Nanobody variants against a DUF6898 domain-containing protein

An exposed strand offers backbone groups that need hydrogen-bond partners, while a neighbouring helix mixes greasy side chains with charged ones. A nanobody has to accommodate both at this site on the DUF6898 domain-containing protein from Hyphomonadaceae. All structures and outcomes here come from computation, and none is measured.

Target sequence: MADRDSIYIEILPVGNALEIVAINSKTGREVRFVAPSSTPEDEIKRLARAKMDYVERKAAEAAKDKDDPPQDGRGGIIV

Starting nanobody: EVQLVESGGGLVQPGRSLTLSCAASGFTVSDVQMGWYRQAPGKQRELVAAIFDDITLYADSVKGRFTISRDNAKNSIYLQMNSLRPEDTALYYCAAQDVDTGGRFYWGQGTQVTVSS

The two are predicted to dock like this:
């Protein structure tokens, strides 16, 4: 059974918005995004998981093009 | 080089509509969170709308009146603004936020929207 990684979420108010920092507890991968201050917490969690899944999938695709480096080596780089 | 170029601002009367456009280059708009922000004189810049994947988010002040959209083929985002009010008067910015490292923002130069009788 695949172990689903825990995601730590920190929410910081910035003006009329929330800055969200989500961190995969096993890999240390971090994603950041903003959402309106009225965004429900369950939607924030859903967004954080969707963004984390997207970034991890893109990193895995890039790693296959470069002789599969270890994933704990901070392989995820964006444009 | 990342660039964001807004267009479509202008002077309009209350109750009318405008469509803002933002053309992006140097990155793919579907890979990041795109958004529209606005700043009125003497006020803090505020988030108006955001889009990532198929999820759209709106500030309460614009829900039901504004619609954000993305055209991946044109690498662009849009803001349809209906039922404009004097309170919507601001400099409107297109923004991109990287979802991966640091959440870095890239900003356009802004396009002015003035809603006045």
């Amino acid at each position: 059974m695949a172990d689903r990684d825990s995601i730590y979420i920190e929410i910081l108010p910035v003006g009329n918005a929330l800055e969200i920092v989500a961190i995969n507890s096993k890999t240390g991968r971090e994603v950041r995004f903003v959402a309106p201050s009225s965004t429900p917490e369950d939607e924030i969690k859903r967004l954080a998981r969707a963004k984390m899944d997207y970034v991890e999938r893109k990193a895995a695709e890039a790693a296959k093009d470069k002789d599969d480096p270890p994933q704990d080596g901070r392989g995820g780089i964006i444009v | 080089e990342v660039q964001l170029v807004e267009s479509g601002g202008g002077l309009v009367q209350p109750g009318r509509s405008l469509t803002l456009s933002c053309a992006a280059s140097g990155f793919t708009v579907s890979d990041v969170q795109m958004g529209w922000y606005r700043q009125a004189p003497g006020k803090q810049r505020e988030l108006v709308a955001a889009i990532f994947d198929d999820i759209t988010l709106y500030a309460d002040s614009v829900k039901g009146r504004f619609t954000i959209s993305r055209d991946n083929a044109k690498n662009s985002i849009y803001l349809q603004m209906n039922s404009l009010r004097p309170e919507d008067t601001a400099l409107y910015y297109c923004a991109a936020q990287d979802v991966d490292t640091g959440g870095r923002f890239y900003w356009g130069q802004g396009t002015q929207v003035t809603v006045s009788s």

Numbering runs sequentially along each chain, without an antibody scheme. In the starting model, binder Gln33 and Gln97 hydrogen-bond to the backbone of target Val34 on the strand. Binder Phe52, Ile55 and Val99 lie against the helix, and framework residues reach the target's loops. Each variant is compared with the working design, the best so far, and its edits are dropped unless stated otherwise.

Q33D+Q97E is expected to weaken binding. The glutamines that bond to target Val34, in CDR1 and CDR3, both become acids, and the variant cannot be placed reliably. The shorter aspartate may fall short of the strand, but the two edits are not tested apart.

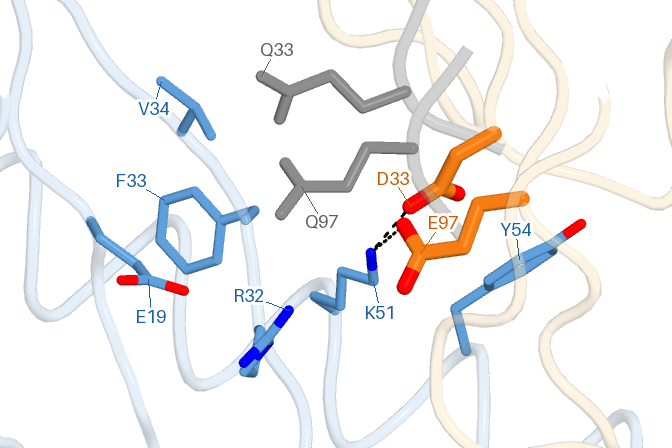
Q33D+Q97E near target Phe33, Val34 and Lys51, with old side chains in gray, new ones in orange and target residues in blue. Dashes in these pictures mark polar contacts in a single prediction; only those that persist from model to model count as bonds in the text.

For D98V+D100K, the prediction is unfavorable. In CDR3, Asp98 only grazes target Arg32, and Asp100 lies loosely by target Glu30, Val31 and Val55. The variant has no dependable pose. Making the loop more positive may suit the nearby arginine poorly.

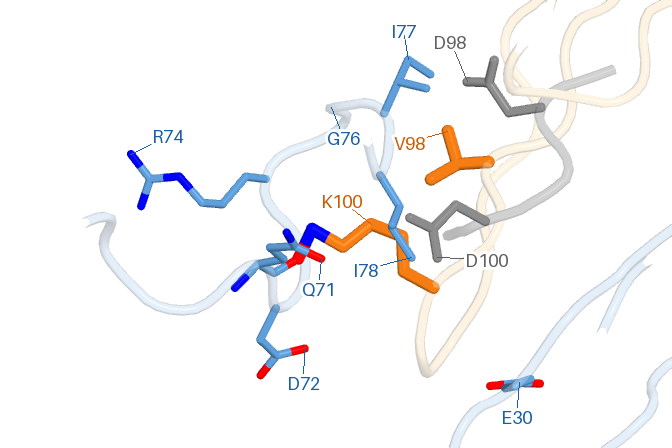
D98V+D100K, with target residues including Glu30, Asp72 and Arg74.

When Q33Y+V99F enters the working design, predicted binding holds steady. Binder Tyr33 keeps the bond to target Val34 and trades the one to Lys51 for packing against target Phe33, Val34 and Leu47. Binder Phe99 extends from target Val55 to Lys51 and Tyr54, while binder Gln97 loses touch with target Phe33. The gains and losses may cancel.

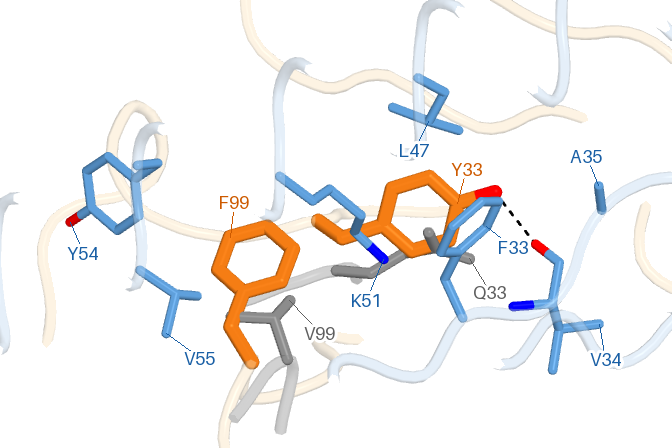
Q33Y+V99F among target Phe33, Val34, Leu47, Lys51, Tyr54 and Val55.

Q33Y+D100I is expected to leave binding about as it is. Binder Tyr33 again exchanges the bond to target Lys51 for broader packing. Binder Ile100 reaches target Tyr54, Val55 and Lys58, but binder Val99 comes off target Val55 and binder Gln97 off target Phe33. The new hydrophobic contacts seem to displace existing ones.

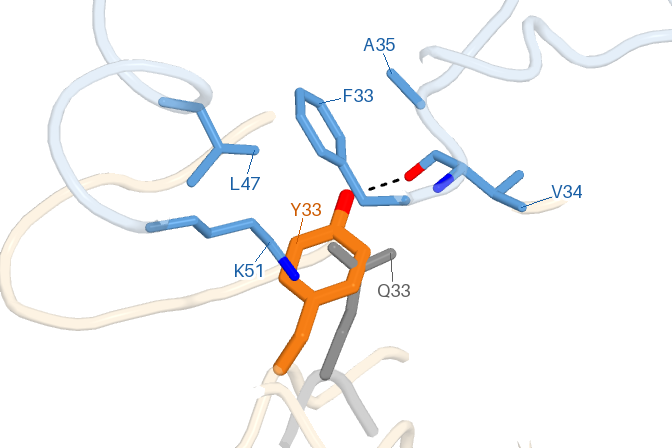
Q33Y beside target Phe33, Val34, Leu47 and Lys51.

F52L+G103S is computed to be unfavorable. Phe52 in CDR2 rests against target Lys51 and Tyr54, whereas binder Gly103 only brushes target Arg32. No reliable complex emerges for the variant. Leucine may cover the helix less well than a ring, although losing the flexible glycine could also matter.

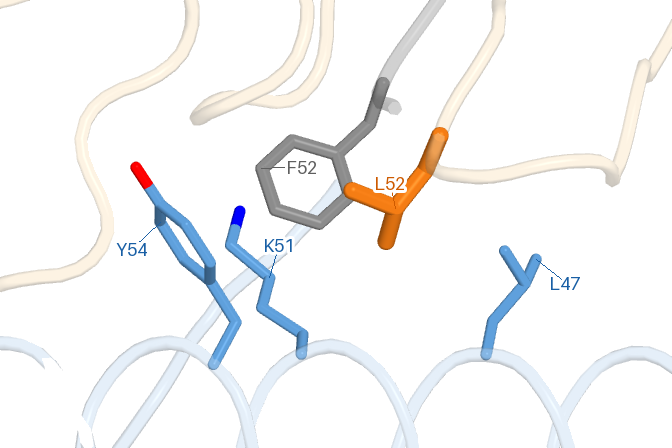
F52L beside target Leu47, Lys51 and Tyr54.

With D53E+Q97E in the working design, predicted binding improves, and both edits are kept. Binder Glu53 just reaches target Ala50, Tyr54 and Arg57, where aspartate has no lasting contact. Binder Glu97 retains the contact with target Phe33 and the modelled bond to the Val34 backbone. Extra reach or negative charge may suit the basic helix. This result also points to Q33D, alone or paired with another acid, as the likelier trouble in the first variant.

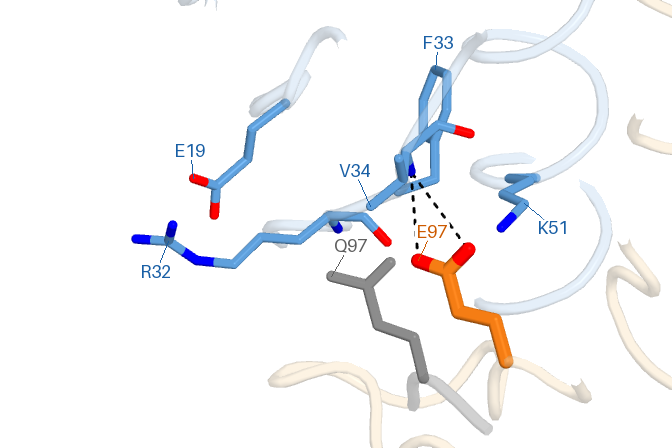
Q97E near target Arg32, Phe33, Val34 and Lys51.

I55V is expected to weaken binding. Ile55 in CDR2 touches target Arg46 and Leu47, while valine, one carbon smaller, reaches only the leucine. As a lone edit, it suggests that spanning both helix residues matters.

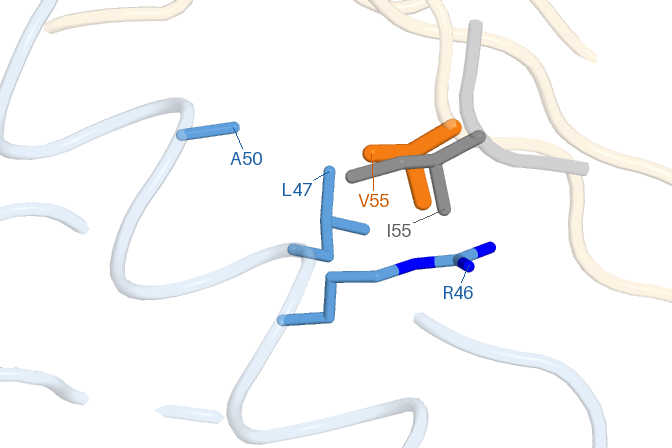
I55V beside target Arg46, Leu47 and Ala50.

The prediction for Q33M+F52M is unfavorable. Binder Met33 touches target Phe33 but forfeits the hydrogen bonds to Val34 and Lys51. Binder Met52 holds target Leu47, Ala50 and Lys51 but releases Tyr54, which binder Asp31 and Val32 pick up. Binder Leu57 also shifts from target Thr39 and Glu43 to Leu47. Either the lost amide or the lost ring could be responsible.

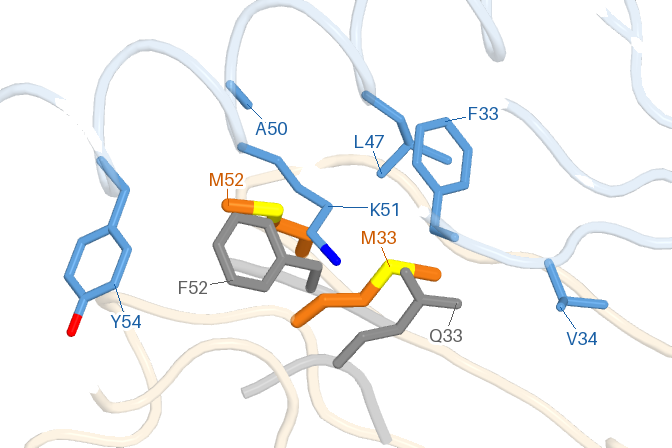
Q33M+F52M among target Phe33, Val34, Lys51 and Tyr54.

When D31I+A59M is introduced, predicted binding declines sharply. Ile31 in CDR1 sits more firmly on target Tyr54, and Met59 in CDR2 merely skims target Asn16 and Pro36. Binder Leu47 gains a backbone bond to target Asn16, but binder Leu57 and Asp60 lose target Thr39 and Ser38, respectively. The bulkier methionine may disturb the fit against this loop.

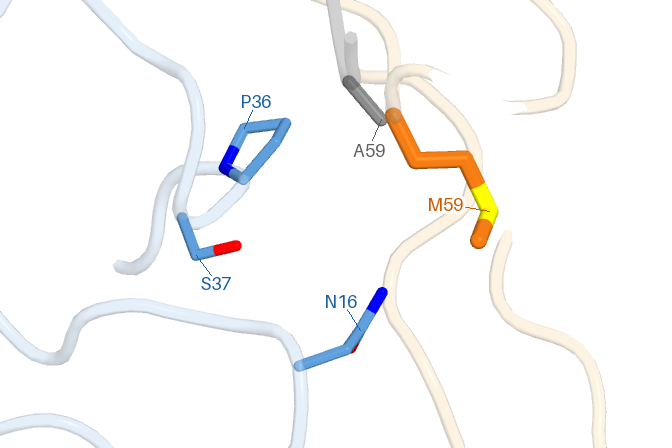
A59M near target Asn16, Pro36 and Ser37.

I55Q+L57V is expected to weaken binding greatly. Binder Ile55 covers target Arg46 and Leu47, and binder Leu57 covers target Ala35, Pro36, Thr39 and Glu43. The variant yields no trustworthy pose. Making one side chain polar and shortening the other plausibly erodes the hydrophobic face of CDR2.

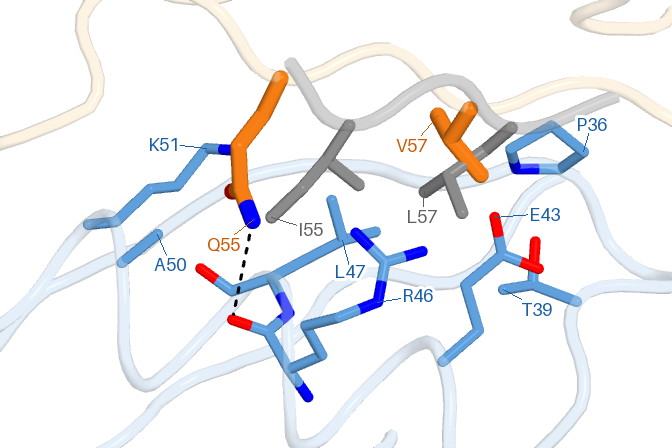
I55Q+L57V among target Pro36, Thr39, Glu43, Arg46 and Leu47.

T101E+G102T is computed to be favorable, and both edits carry forward. The original CDR3 residues lightly touch target Glu30 and Arg32, while neither replacement makes a persistent contact in this model. Binder Glu97 and Val99 even lose packing against target Phe33 and Tyr54. The contacts do not explain the gain.

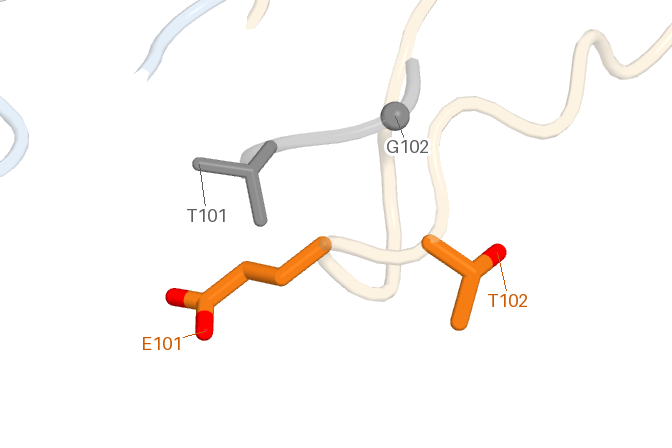
T101E+G102T with the old binder laid onto the new pose, and no target residue near enough to draw.

With I55D+A59S in the working design, predicted binding falls steeply. Binder Asp55 forms a salt bridge with target Arg46 and still touches Leu47, but sits near the like charge of target Glu43. Binder Ser59 stays peripheral. Binder Gln33 loses its bond to target Lys51, and binder Phe52 comes off target Leu47 and Ala50. Repulsion and poorer packing probably outweigh the salt bridge.

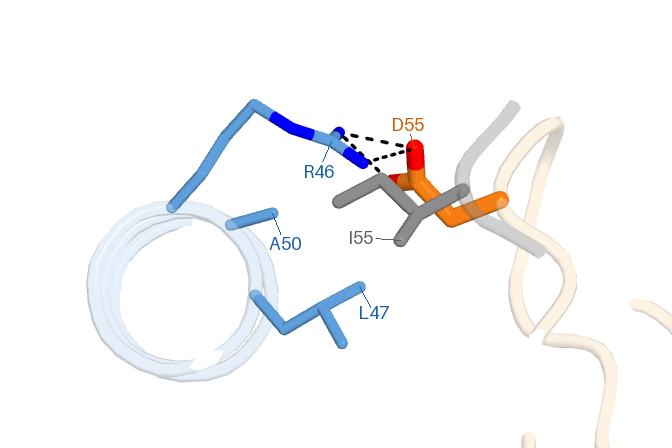
I55D beside target Arg46, Leu47 and Ala50.

V32Y is expected to improve binding and joins the working design. Neither side chain at this CDR1 position holds a contact with the target. Elsewhere, binder Asp54 gains a salt bridge to target Arg46, and binder Glu97 gains one to target Lys51 while returning to Phe33. The effect appears indirect, perhaps through the larger ring supporting the binding loops.

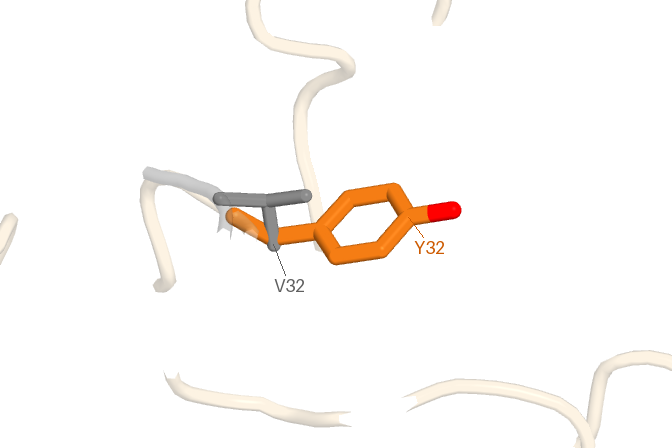
V32Y, with no target residue close enough to be drawn.

For F52Y+I55M, the prediction is favorable, and both edits are kept. Binder Tyr52 stays on target Leu47, Ala50 and Lys51 but leaves Tyr54. Binder Met55 spans target Arg46 and Leu47, as isoleucine does. Framework Glu46 and Leu47 gain hydrogen bonds to target Asn16, while binder Asp31 loses its bond to target Tyr54. The pair preserves aromatic and hydrophobic character and may seat the nanobody better, though neither edit can be credited alone.

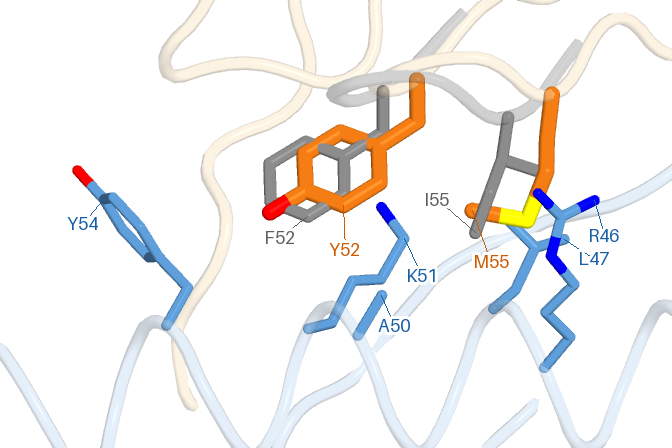
F52Y+I55M against target Arg46, Leu47, Ala50, Lys51 and Tyr54.

When Y58M+F105Y is introduced, predicted binding drops sharply. The edited positions keep their contacts, with binder residue 58 skimming target Pro36 and Ser38 and binder residue 105 resting on target Val34. However, the hydrogen bond from binder Glu97 moves from the backbone of target Val34 to that of Phe33, and binder Asp100 loses its backbone pairing with target Arg32. Poorer alignment of CDR3 along the strand may be the cost.

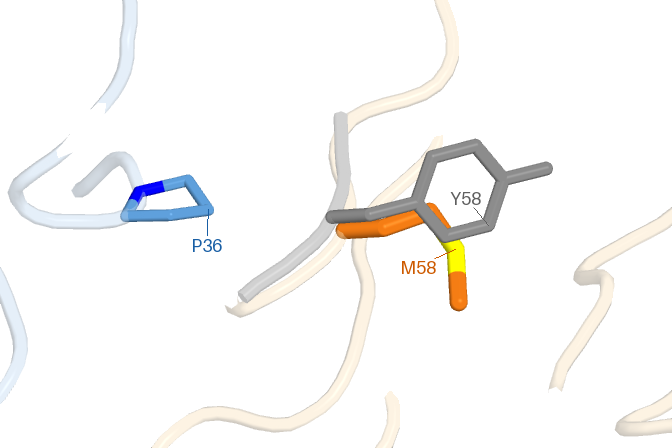
Y58M near target Pro36.

Y58F+T102A is expected to weaken binding greatly. Binder Phe58 remains marginal, and binder Ala102 moves against target Arg32. Binder Asp100 and Glu101, which in the working design now use their backbones to hydrogen-bond with that arginine, lose those bonds. Disrupted strand pairing is again plausible, but this variant and the previous one also share the loss of the binder's Tyr58 hydroxyl.

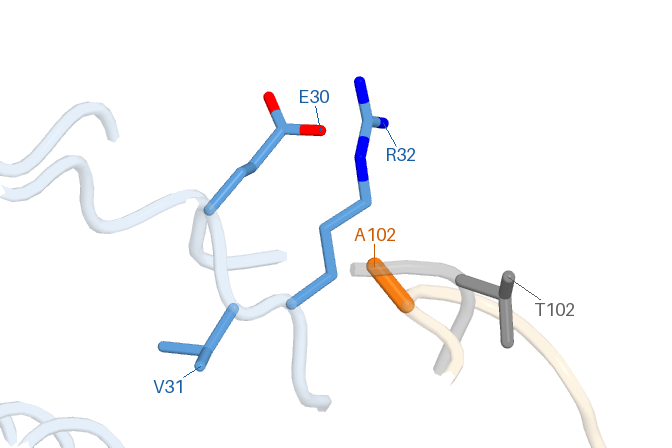
T102A beside target Glu30, Val31 and Arg32.

D100P is computed to be strongly unfavorable. The proline keeps the backbone bond with target Arg32 and adds contact with target Val31 and Val55. Binder Glu97, though, gives up its bond to target Val34 while gaining a salt bridge to Lys51, and binder Val99 and Glu101 come off target Lys51 and Glu30. The rigid ring probably pulls its CDR3 neighbours out of position.

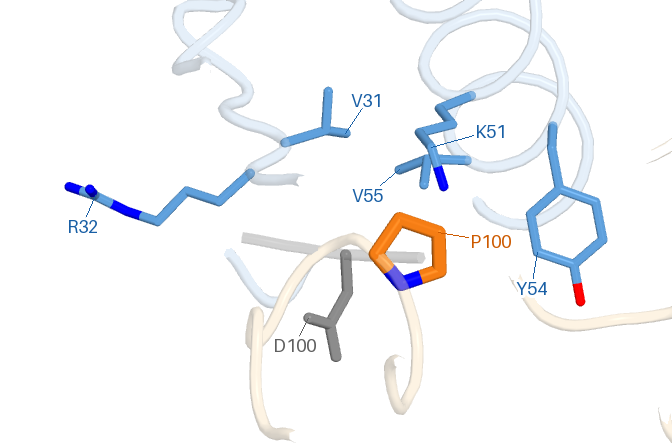
D100P among target Val31, Arg32, Lys51 and Val55.

With Y52E+M55L in the working design, predicted binding declines steeply. Both original residues lie on the target helix between Arg46 and Lys51, and the variant cannot be positioned with confidence. A charged group in place of the ring likely suits this nonpolar contact poorly, though the leucine's share is unknown.

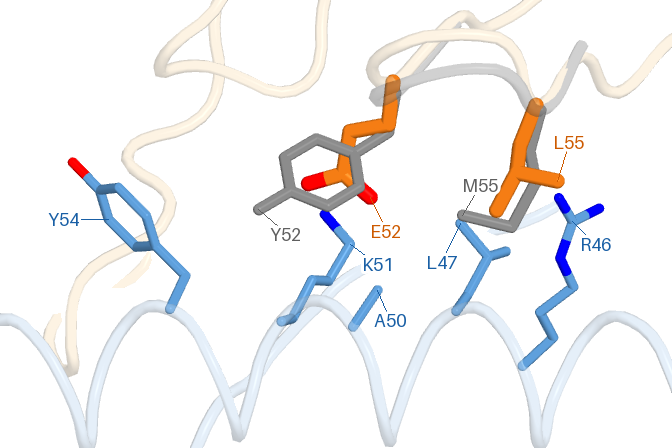
Y52E+M55L laid onto the earlier design's pose, near target Arg46, Leu47, Ala50 and Lys51.

T56H+E101Q is expected to weaken binding. Binder His56 loses threonine's faint contact with target Glu43. Binder Gln101 still touches target Glu30 and bonds to Arg32, but its backbone no longer pairs with that of Glu30. A frayed strand pairing could explain the result, with either edit contributing.

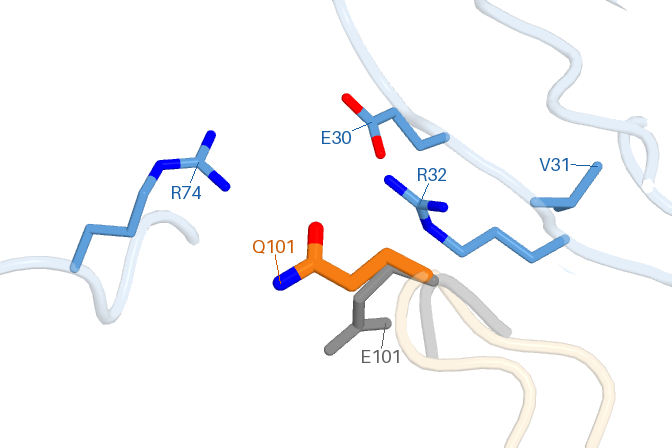
E101Q near target Glu30, Val31, Arg32 and Arg74.

The best design overall carries V32Y+F52Y+D53E+I55M+Q97E+T101E+G102T. It is predicted to bind far better than the start, and its interface is modelled with confidence.

Final nanobody: EVQLVESGGGLVQPGRSLTLSCAASGFTVSDYQMGWYRQAPGKQRELVAAIYEDMTLYADSVKGRFTISRDNAKNSIYLQMNSLRPEDTALYYCAAEDVDETGRFYWGQGTQVTVSS

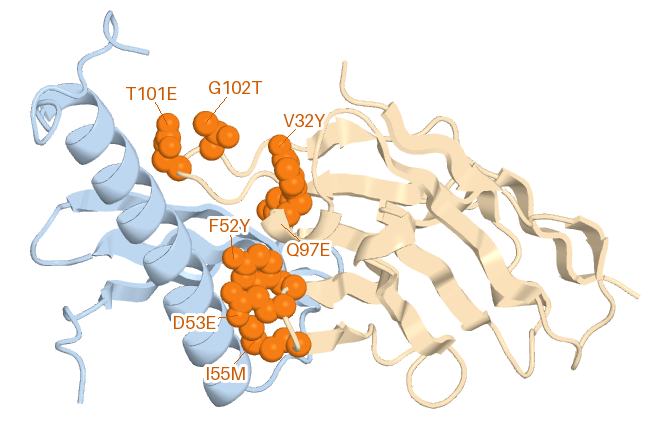
The whole final complex, with the target in pale blue, the binder in pale orange and side chains that differ from the start as orange spheres.

Against the target helix, the predictions favor an aromatic residue at binder position 52 and a hydrophobic one at 55 that is long enough to span target Arg46 and Leu47. Binder Leu57 and Val99 extend this nonpolar surface, and binder Asp54 pairs with target Arg46. Variants that lose the ring at 52, or make 55 smaller, polar or acidic, all fare worse.

Along the target strand from Glu30 to Val34, the predictions favor intact hydrogen bonding through binder Gln33, Glu97 and the backbones of Asp100 and Glu101, with binder Phe105 covering target Val34. Tyrosine is tolerated at binder position 33 in the pairs tried, and at 32 it helps without touching the target. Proline at 100 is best avoided. Binder Tyr58 and Ala59 are safest left alone, as their contacts look slight but every variant that alters them ranks far lower. Added packing or a new salt bridge is no guarantee of better predicted binding when existing hydrogen bonds are given up for it.